User: The target is the bacterial small ribosomal subunit protein bS6: MNISEIREAISSQKTNQKRKYEIGFIVEPDETIVPKVVEKVEDIIKEHGGSVISESEMGRRKLAYPIKKNRKKYLEGIYKFVVFEGSHSTVENLDRLVKINDNIIRHVILKVSEQKNKRK

The starting minibinder is: QTLFARALEAALRAIEALRSRGSGSRVRTVTFDDDGNTIRITVEVGEDGEIVITVVVPNEELREDFRDFLAAFFPDDNIKVVVVTPEEEQ

Computed backbone of the complex, before any changes:
Amino acid sequence: MNISEIREAISSQKTNQKRKYEIGFIVEPDETIVPKVVEKVEDIIKEHGGSVISESEMGRRKLAYPIKKNRKKYLEGIYKFVVFEGSHSTVENLDRLVKINDNIIRHVILKVSEQKNKRK
Amino acid sequence: QTLFARALEAALRAIEALRSRGSGSRVRTVTFDDDGNTIRITVEVGEDGEIVITVVVPNEELREDFRDFLAAFFPDDNIKVVVVTPEEEQ
């Protein structure tokens, strides 16, 4: 094993460290497409080495301010949240692919503190 | 539903409530606990329609996380998000 192979192996280990994350996202206000959009988000997570832990929603709501995307102005949106476990690679690919999804108005991916490790 | 999602929902509900009445200066405060963490959210709507969201969280780690999370959903110049600890509030 040469130095280049050793360096690649070390880099791969760092990118494969699993952490808990949450993605919050706003879907355009069409309830018929929401299940497909959520499924796509979860598929991206799974395809890139992650696993879904839980889902939640707050439903269709008026936005605090109009959001403009793809020359459209949105006054409402459907808020979805997915908690998942994954690596840095999982998050990087999720961020990139969600950003170009025309049905997702806004998103944020945040690392989640591990509350399961706290005393009961 | 995570603490962050609960906080965002509380802020959005407060904004909706304050705007739907249309009378005077308005303030709403919501408090909830999560595993010993007390979160207080105050939403103020000024006369010009300006919104200030103040979130009081118990420690600096939550302060940074809450600031990042809420700023992503409230990047407009007309909405200010302030996240503090109890010590900073005094």

How does it sit?

Reply: Its two helices lie against the target's strands, with binder Leu8, Leu12, Phe69 and Phe73 on a largely nonpolar patch that includes target Tyr79, Phe81 and Val108. The binder loop after helix 2 meets target Ala64 and Tyr65. All structures and outcomes here come from computation, not experiment. Residues are the binder's unless I mark them as the target's.

User: What does I51L+D77A do to affinity?

Reply: It is predicted to reduce it. Neither original residue has a steady contact. Leu51, on strand 3, now rests against target Tyr65, which loop residue Ala77 only grazes. However, Pro75 leaves that ring and Ile79 leaves target Ala64, perhaps outweighing the gain.

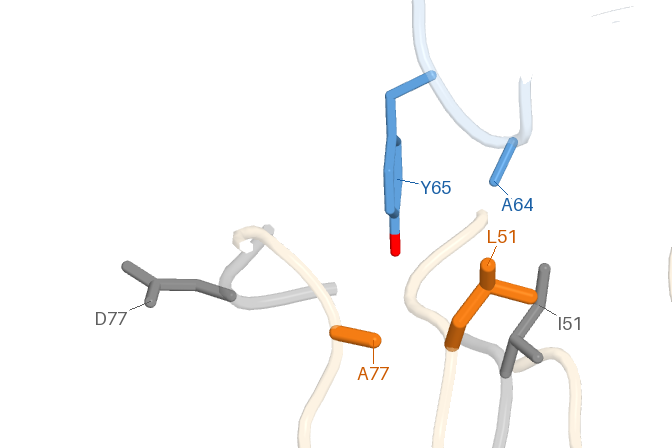
I51L+D77A near target Ala64 and Tyr65, with old side chains gray, new ones orange and target residues blue. Throughout, dashed lines are the polar contacts of just the one model drawn; the discussion ignores those that don't recur across predictions.

User: Is binding impaired by R13L+E16A+R19K+E61D?

Reply: Yes, in the prediction. Leu13 removes a positive charge near target Arg61, but Ala16 gives up the salt bridge to it. Lys19 and Asp61 also lose hydrogen bonds, to the backbone of target Ala64 and to target Ser113 respectively.

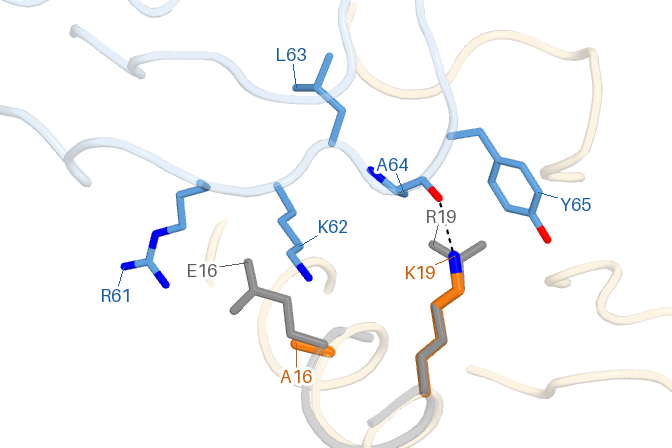
R19K and E16A beside target Arg61 through Tyr65.

User: Should I prioritize F4D+R19L?

Reply: No, predicted binding falls sharply. On helix 1, Asp4 forms a salt bridge with target Lys116 but puts negative charge beside target Glu22, which Phe4 only brushed. Leu19's side chain cannot keep arginine's hydrogen bond to target Ala64.

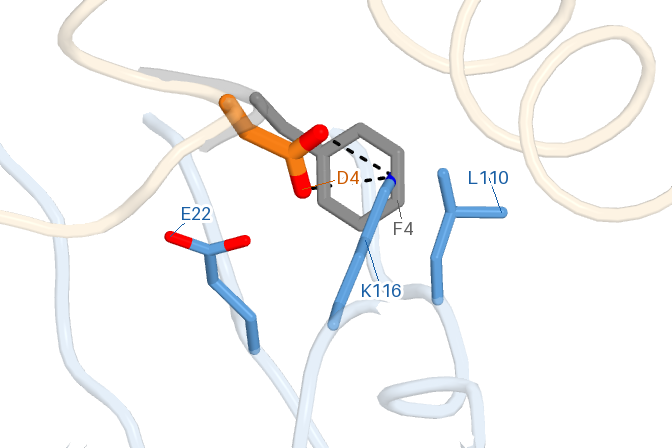
F4D with target Glu22, Leu110 and Lys116.

User: Does the E61D+F74N mutant bind less well than the working design?

Reply: Yes, far less well by prediction, and it has no reliable placement. Glu61 was hydrogen-bonded to target Ser113, and Phe74 lay against target Ala64. A shorter acid and a small polar amide may replace them poorly.

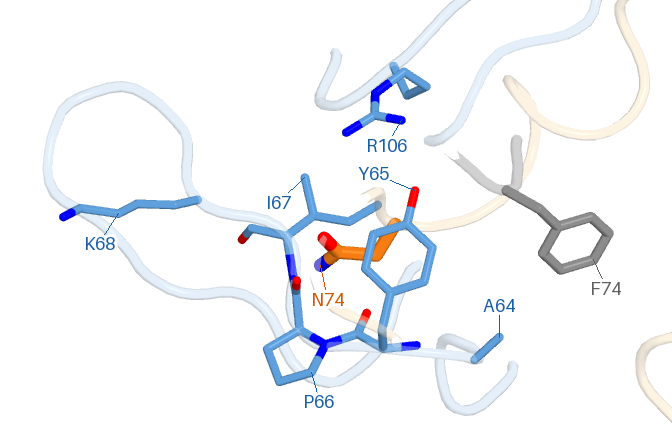
F74N laid onto the earlier design's pose, near target Ala64 through Lys68 and Arg106.

User: Does the binder bind better with D35N+F73M?

Reply: No, the prediction is about the same, so the working design stays. Met73, on helix 2, keeps phenylalanine's contacts with target Gly24 and Ile26, though not with target Tyr79 and Val108. Its nonpolar side chain seems an adequate substitute. Loop position 35 is marginal either way.

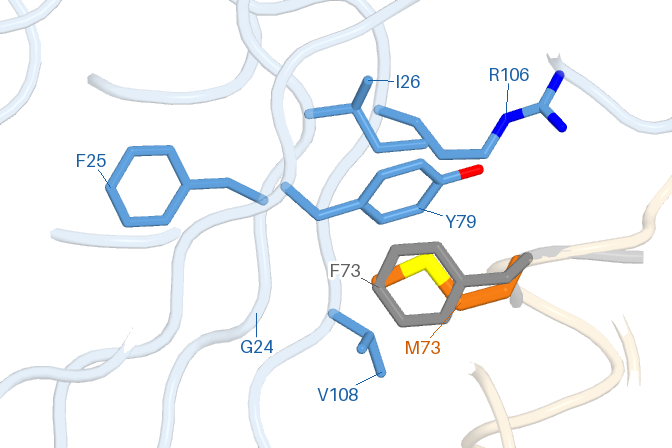
F73M among target Gly24, Ile26, Tyr79 and Val108.

User: How does L8N+R19K affect affinity?

Reply: Predicted affinity drops steeply, and the docking becomes uncertain. Leu8 nestled among target Met58, Tyr79 and Phe81, where polar asparagine would probably be costly to bury. The mutant also replaces the arginine that bonded to target Ala64.

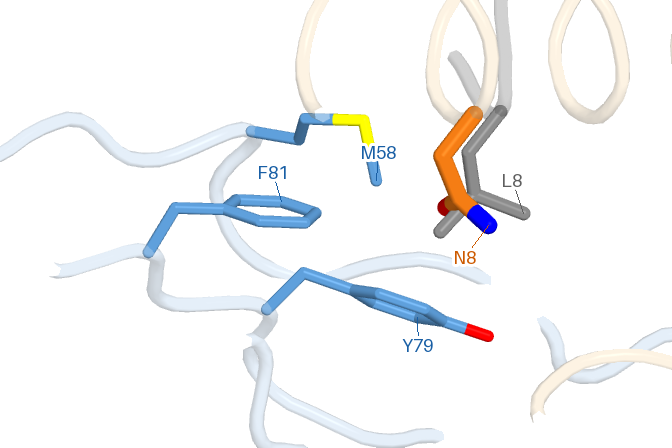
L8N facing target Met58, Tyr79 and Phe81.

User: Does L8I+I51L+D68K+F69M impair binding?

Reply: Not at all; predicted binding is enhanced, and this becomes the working design. Ile8 keeps leucine's partners, and Leu51 meets target Tyr65. On helix 2, Asp68 hardly reached the target, whereas the longer Lys68 lies along target Val108 and Leu110 and hydrogen-bonds to the backbone of target Ile109. Met69 keeps only target Leu110 of phenylalanine's partners. Lys68 is a plausible contributor, but no swap is isolated.

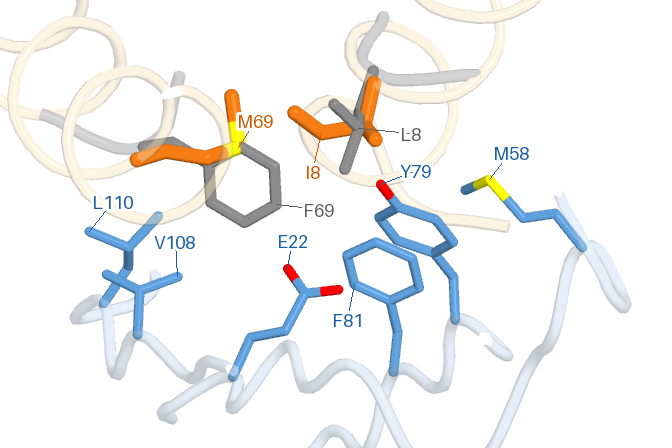
L8I and F69M with target Met58, Tyr79, Phe81, Val108 and Leu110.

User: Is E16L+L62Y worth prioritizing?

Reply: No, modelled binding falls. Leu16 trades the salt bridge with target Arg61 for contact with target Lys62, probably a poor exchange. Tyr62 only skims target Ser113, and neighboring Glu61 loses its hydrogen bond there.

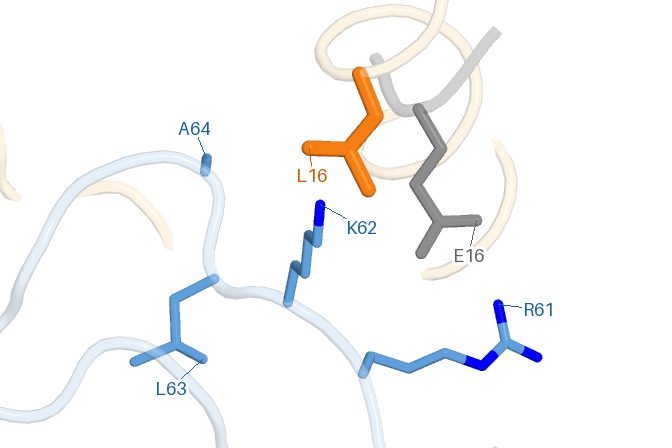
E16L beside target Arg61 through Ala64.

User: Does E16Q+G49T+M69I+A72F bind less well than the working design?

Reply: Yes, it is predicted to bind much less well. Phe72 spreads beyond target Val108 onto target Arg106 and His107, but neighboring Lys68 loses its hydrogen bond, possibly through crowding. Neutral Gln16 forfeits the salt bridge, and Thr49 loses glycine's backbone hydrogen bond to target Tyr65. Ile69 stays on target Leu110.

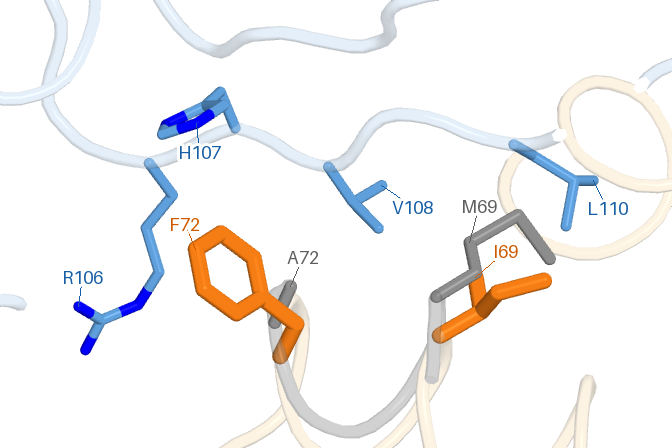
A72F and M69I against target Arg106, His107, Val108 and Leu110.

User: Is binding better with E9P+I15L+K68Y+P86A?

Reply: No, computed binding is far worse, with no dependable pose. Proline may distort helix 1, where Glu9 contacted target Met58 and Arg61, and tyrosine may not reproduce Lys68's bond to target Ile109. Ile15 and Pro86 had little or no contact.

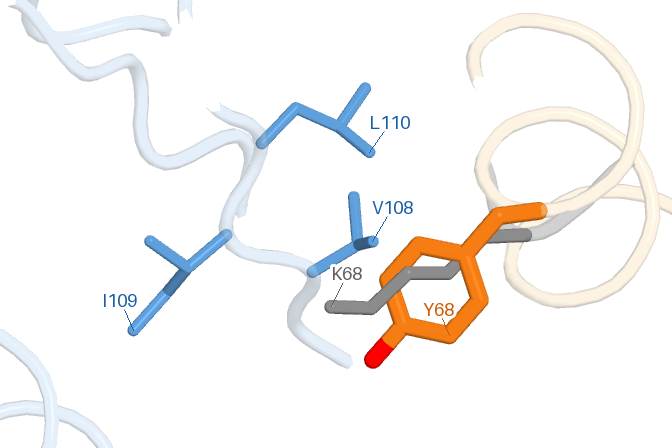
K68Y by target Val108, Ile109 and Leu110.

User: What happens to affinity with E16R+L62M+F74L+P75F?

Reply: Predicted affinity is greatly reduced, and the binder's position is unclear. Arg16 would face target Arg61 with a like charge. Replacing Phe74 and Pro75 may reshape the loop by target Ala64 and Arg106. Leu62 had no steady contact.

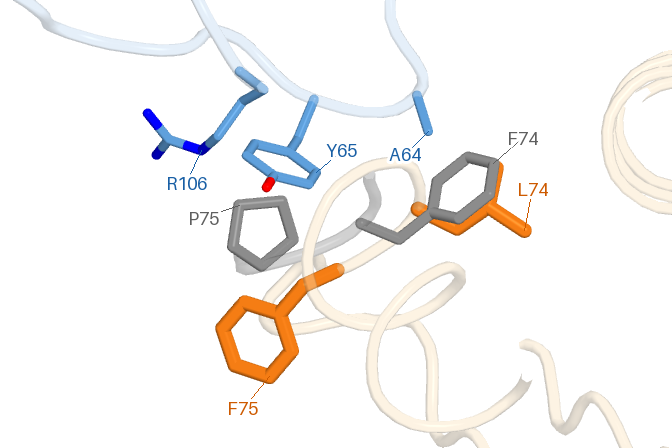
P75F and F74L near target Ala64, Tyr65 and Arg106.

User: Is binding impaired by F73H+D76I?

Reply: Yes, severely, according to the prediction. His73 keeps target Ile26 and hydrogen-bonds to target Tyr79, but loses phenylalanine's broad contact, including target Phe81 and Val108. This site probably prefers a nonpolar side chain. Ile76 also loses aspartate's contact with target Tyr65.

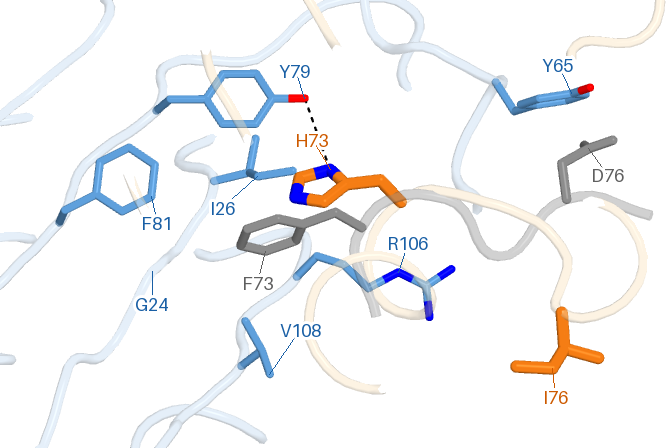
F73H and D76I with target Ile26, Tyr65, Tyr79, Phe81 and Val108.

User: Should I prioritize Q1R+A5I?

Reply: No, expected binding falls. Position 1 remains peripheral, and Ile5 touches target Phe81 as alanine did. Phe4 gains nonpolar contacts while Glu61 loses its bond to target Ser113, so the contacts offer no clear explanation.

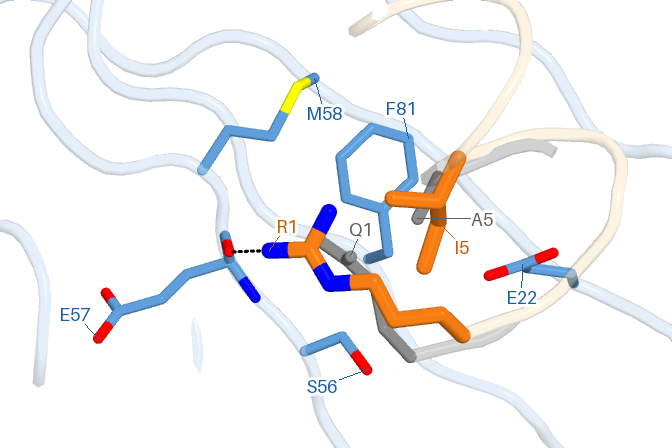
A5I and Q1R near target Glu22, Ser56, Glu57, Met58 and Phe81.

User: Does the R13D+V52T mutant bind less well than the working design?

Reply: No, it is predicted to bind better, and both swaps carry forward. On helix 1, Asp13 replaces a like-charge pairing with a salt bridge to target Arg61. Position 52 has no steady contact before or after, so the charge reversal is the likelier cause.

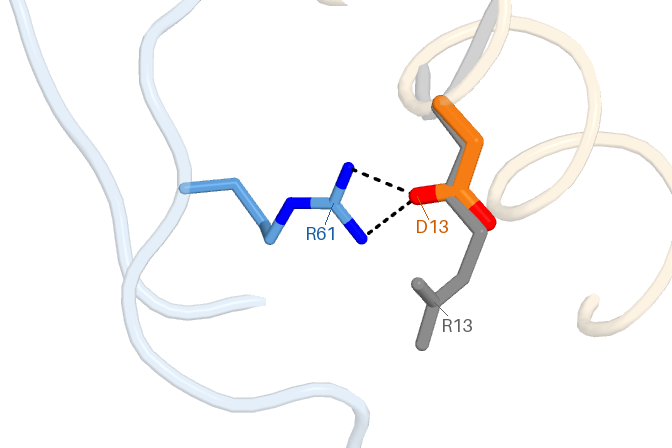
R13D beside target Arg61.

User: Does the binder bind better with I15A+I79V?

Reply: No, the model has it binding worse. Ala15 loses a faint touch on target Ala64, while Val79, on strand 4, still meets target Tyr65. Ile8 slips off target Phe81, so the smaller side chains may loosen the fit indirectly.

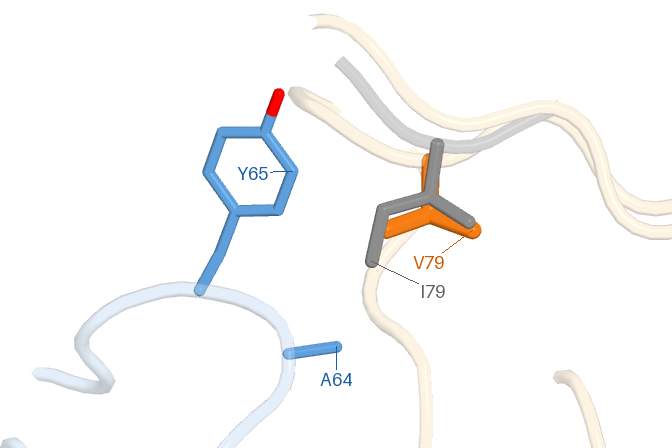
I79V near target Ala64 and Tyr65.

User: What does L12E+I79V do to affinity?

Reply: It reduces predicted affinity greatly. Leu12 lay against target Arg61 and Tyr79; Glu12 offers only a hydrogen bond to the tyrosine. The earlier mutant with I79V suffered less, which suggests that charge is unwelcome at position 12.

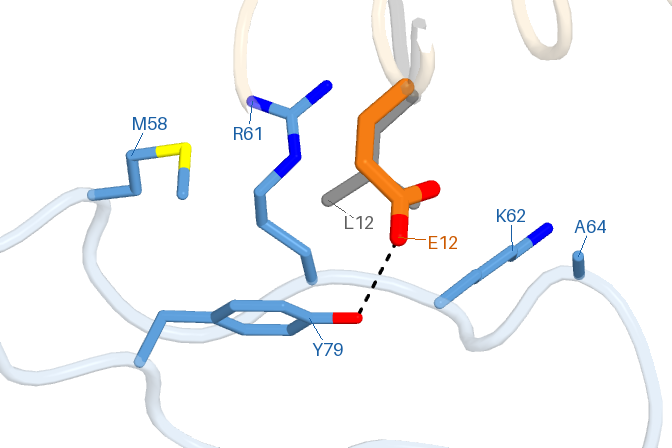
L12E among target Met58, Arg61, Lys62, Ala64 and Tyr79.

User: Is binding impaired by D65S+D76E?

Reply: No, it improves in the prediction, and both swaps join the working design. Glu76 keeps aspartate's contact with target Tyr65 and adds a salt bridge to target Arg106, plausibly through its extra length. Phe73's backbone also bonds to that arginine. Ser65, like Asp65, only grazes target Leu110 and Lys111.

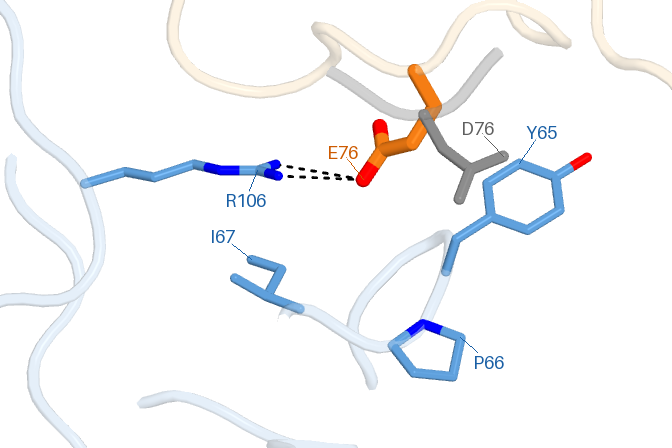
D76E with target Tyr65, Pro66, Ile67 and Arg106.

User: Should F4L+A72V be a priority?

Reply: No, predicted binding falls. Leu4 keeps phenylalanine's contacts with target Glu22 and Leu110. Val72 touches more than alanine did, but Phe73 loses target Phe81 and its bond to target Arg106, and Gly49 loses its bond to target Tyr65. Extra bulk at position 72 may displace its neighbors.

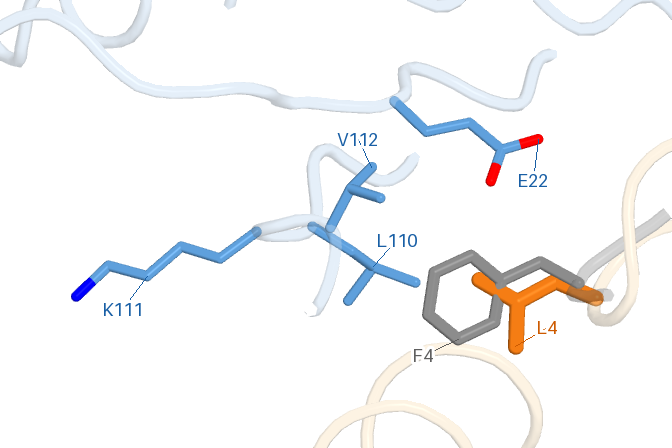
F4L beside target Glu22, Leu110, Lys111 and Val112.

User: Which design comes out best?

Reply: The one carrying L8I+R13D+I51L+V52T+D65S+D68K+F69M+D76E, which has a confidently modelled interface and is predicted to bind far better than the start: QTLFARAIEAALDAIEALRSRGSGSRVRTVTFDDDGNTIRITVEVGEDGELTITVVVPNEELRESFRKMLAAFFPEDNIKVVVVTPEEEQ

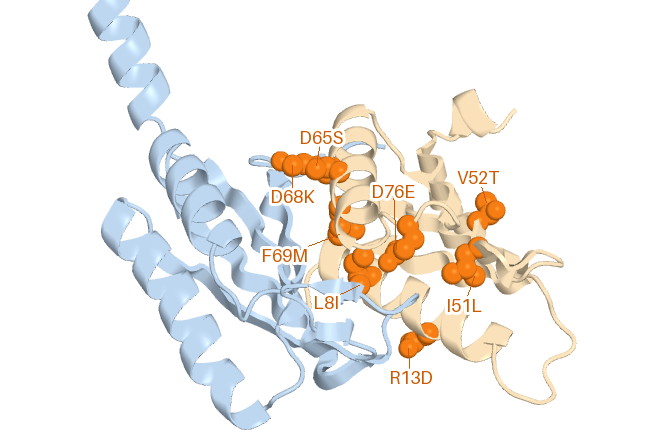
The final complex, with the target pale blue, the binder pale orange and side chains that differ from the start as orange spheres.

User: What does this target want from a binder?

Reply: The predictions favor a nonpolar center: isoleucine or leucine at binder position 8, leucine at 12, and phenylalanine at 73, where methionine seems tolerable. Around it, they favor acids facing target arginines, with Asp13 and Glu16 at target Arg61 and Glu76 at target Arg106. Arg19, Gly49 and Lys68 supply hydrogen bonds to the target's loop and strand edge, while Leu51, Phe74 and Ile79 cover target Ala64 and Tyr65.

They disfavor polar side chains at 8, 12, 73 or 74, losing the acid at 16, an acid at 4, proline within helix 1 and anything bulkier than alanine at 72. Because the swaps come in groups, each of these preferences remains an inference.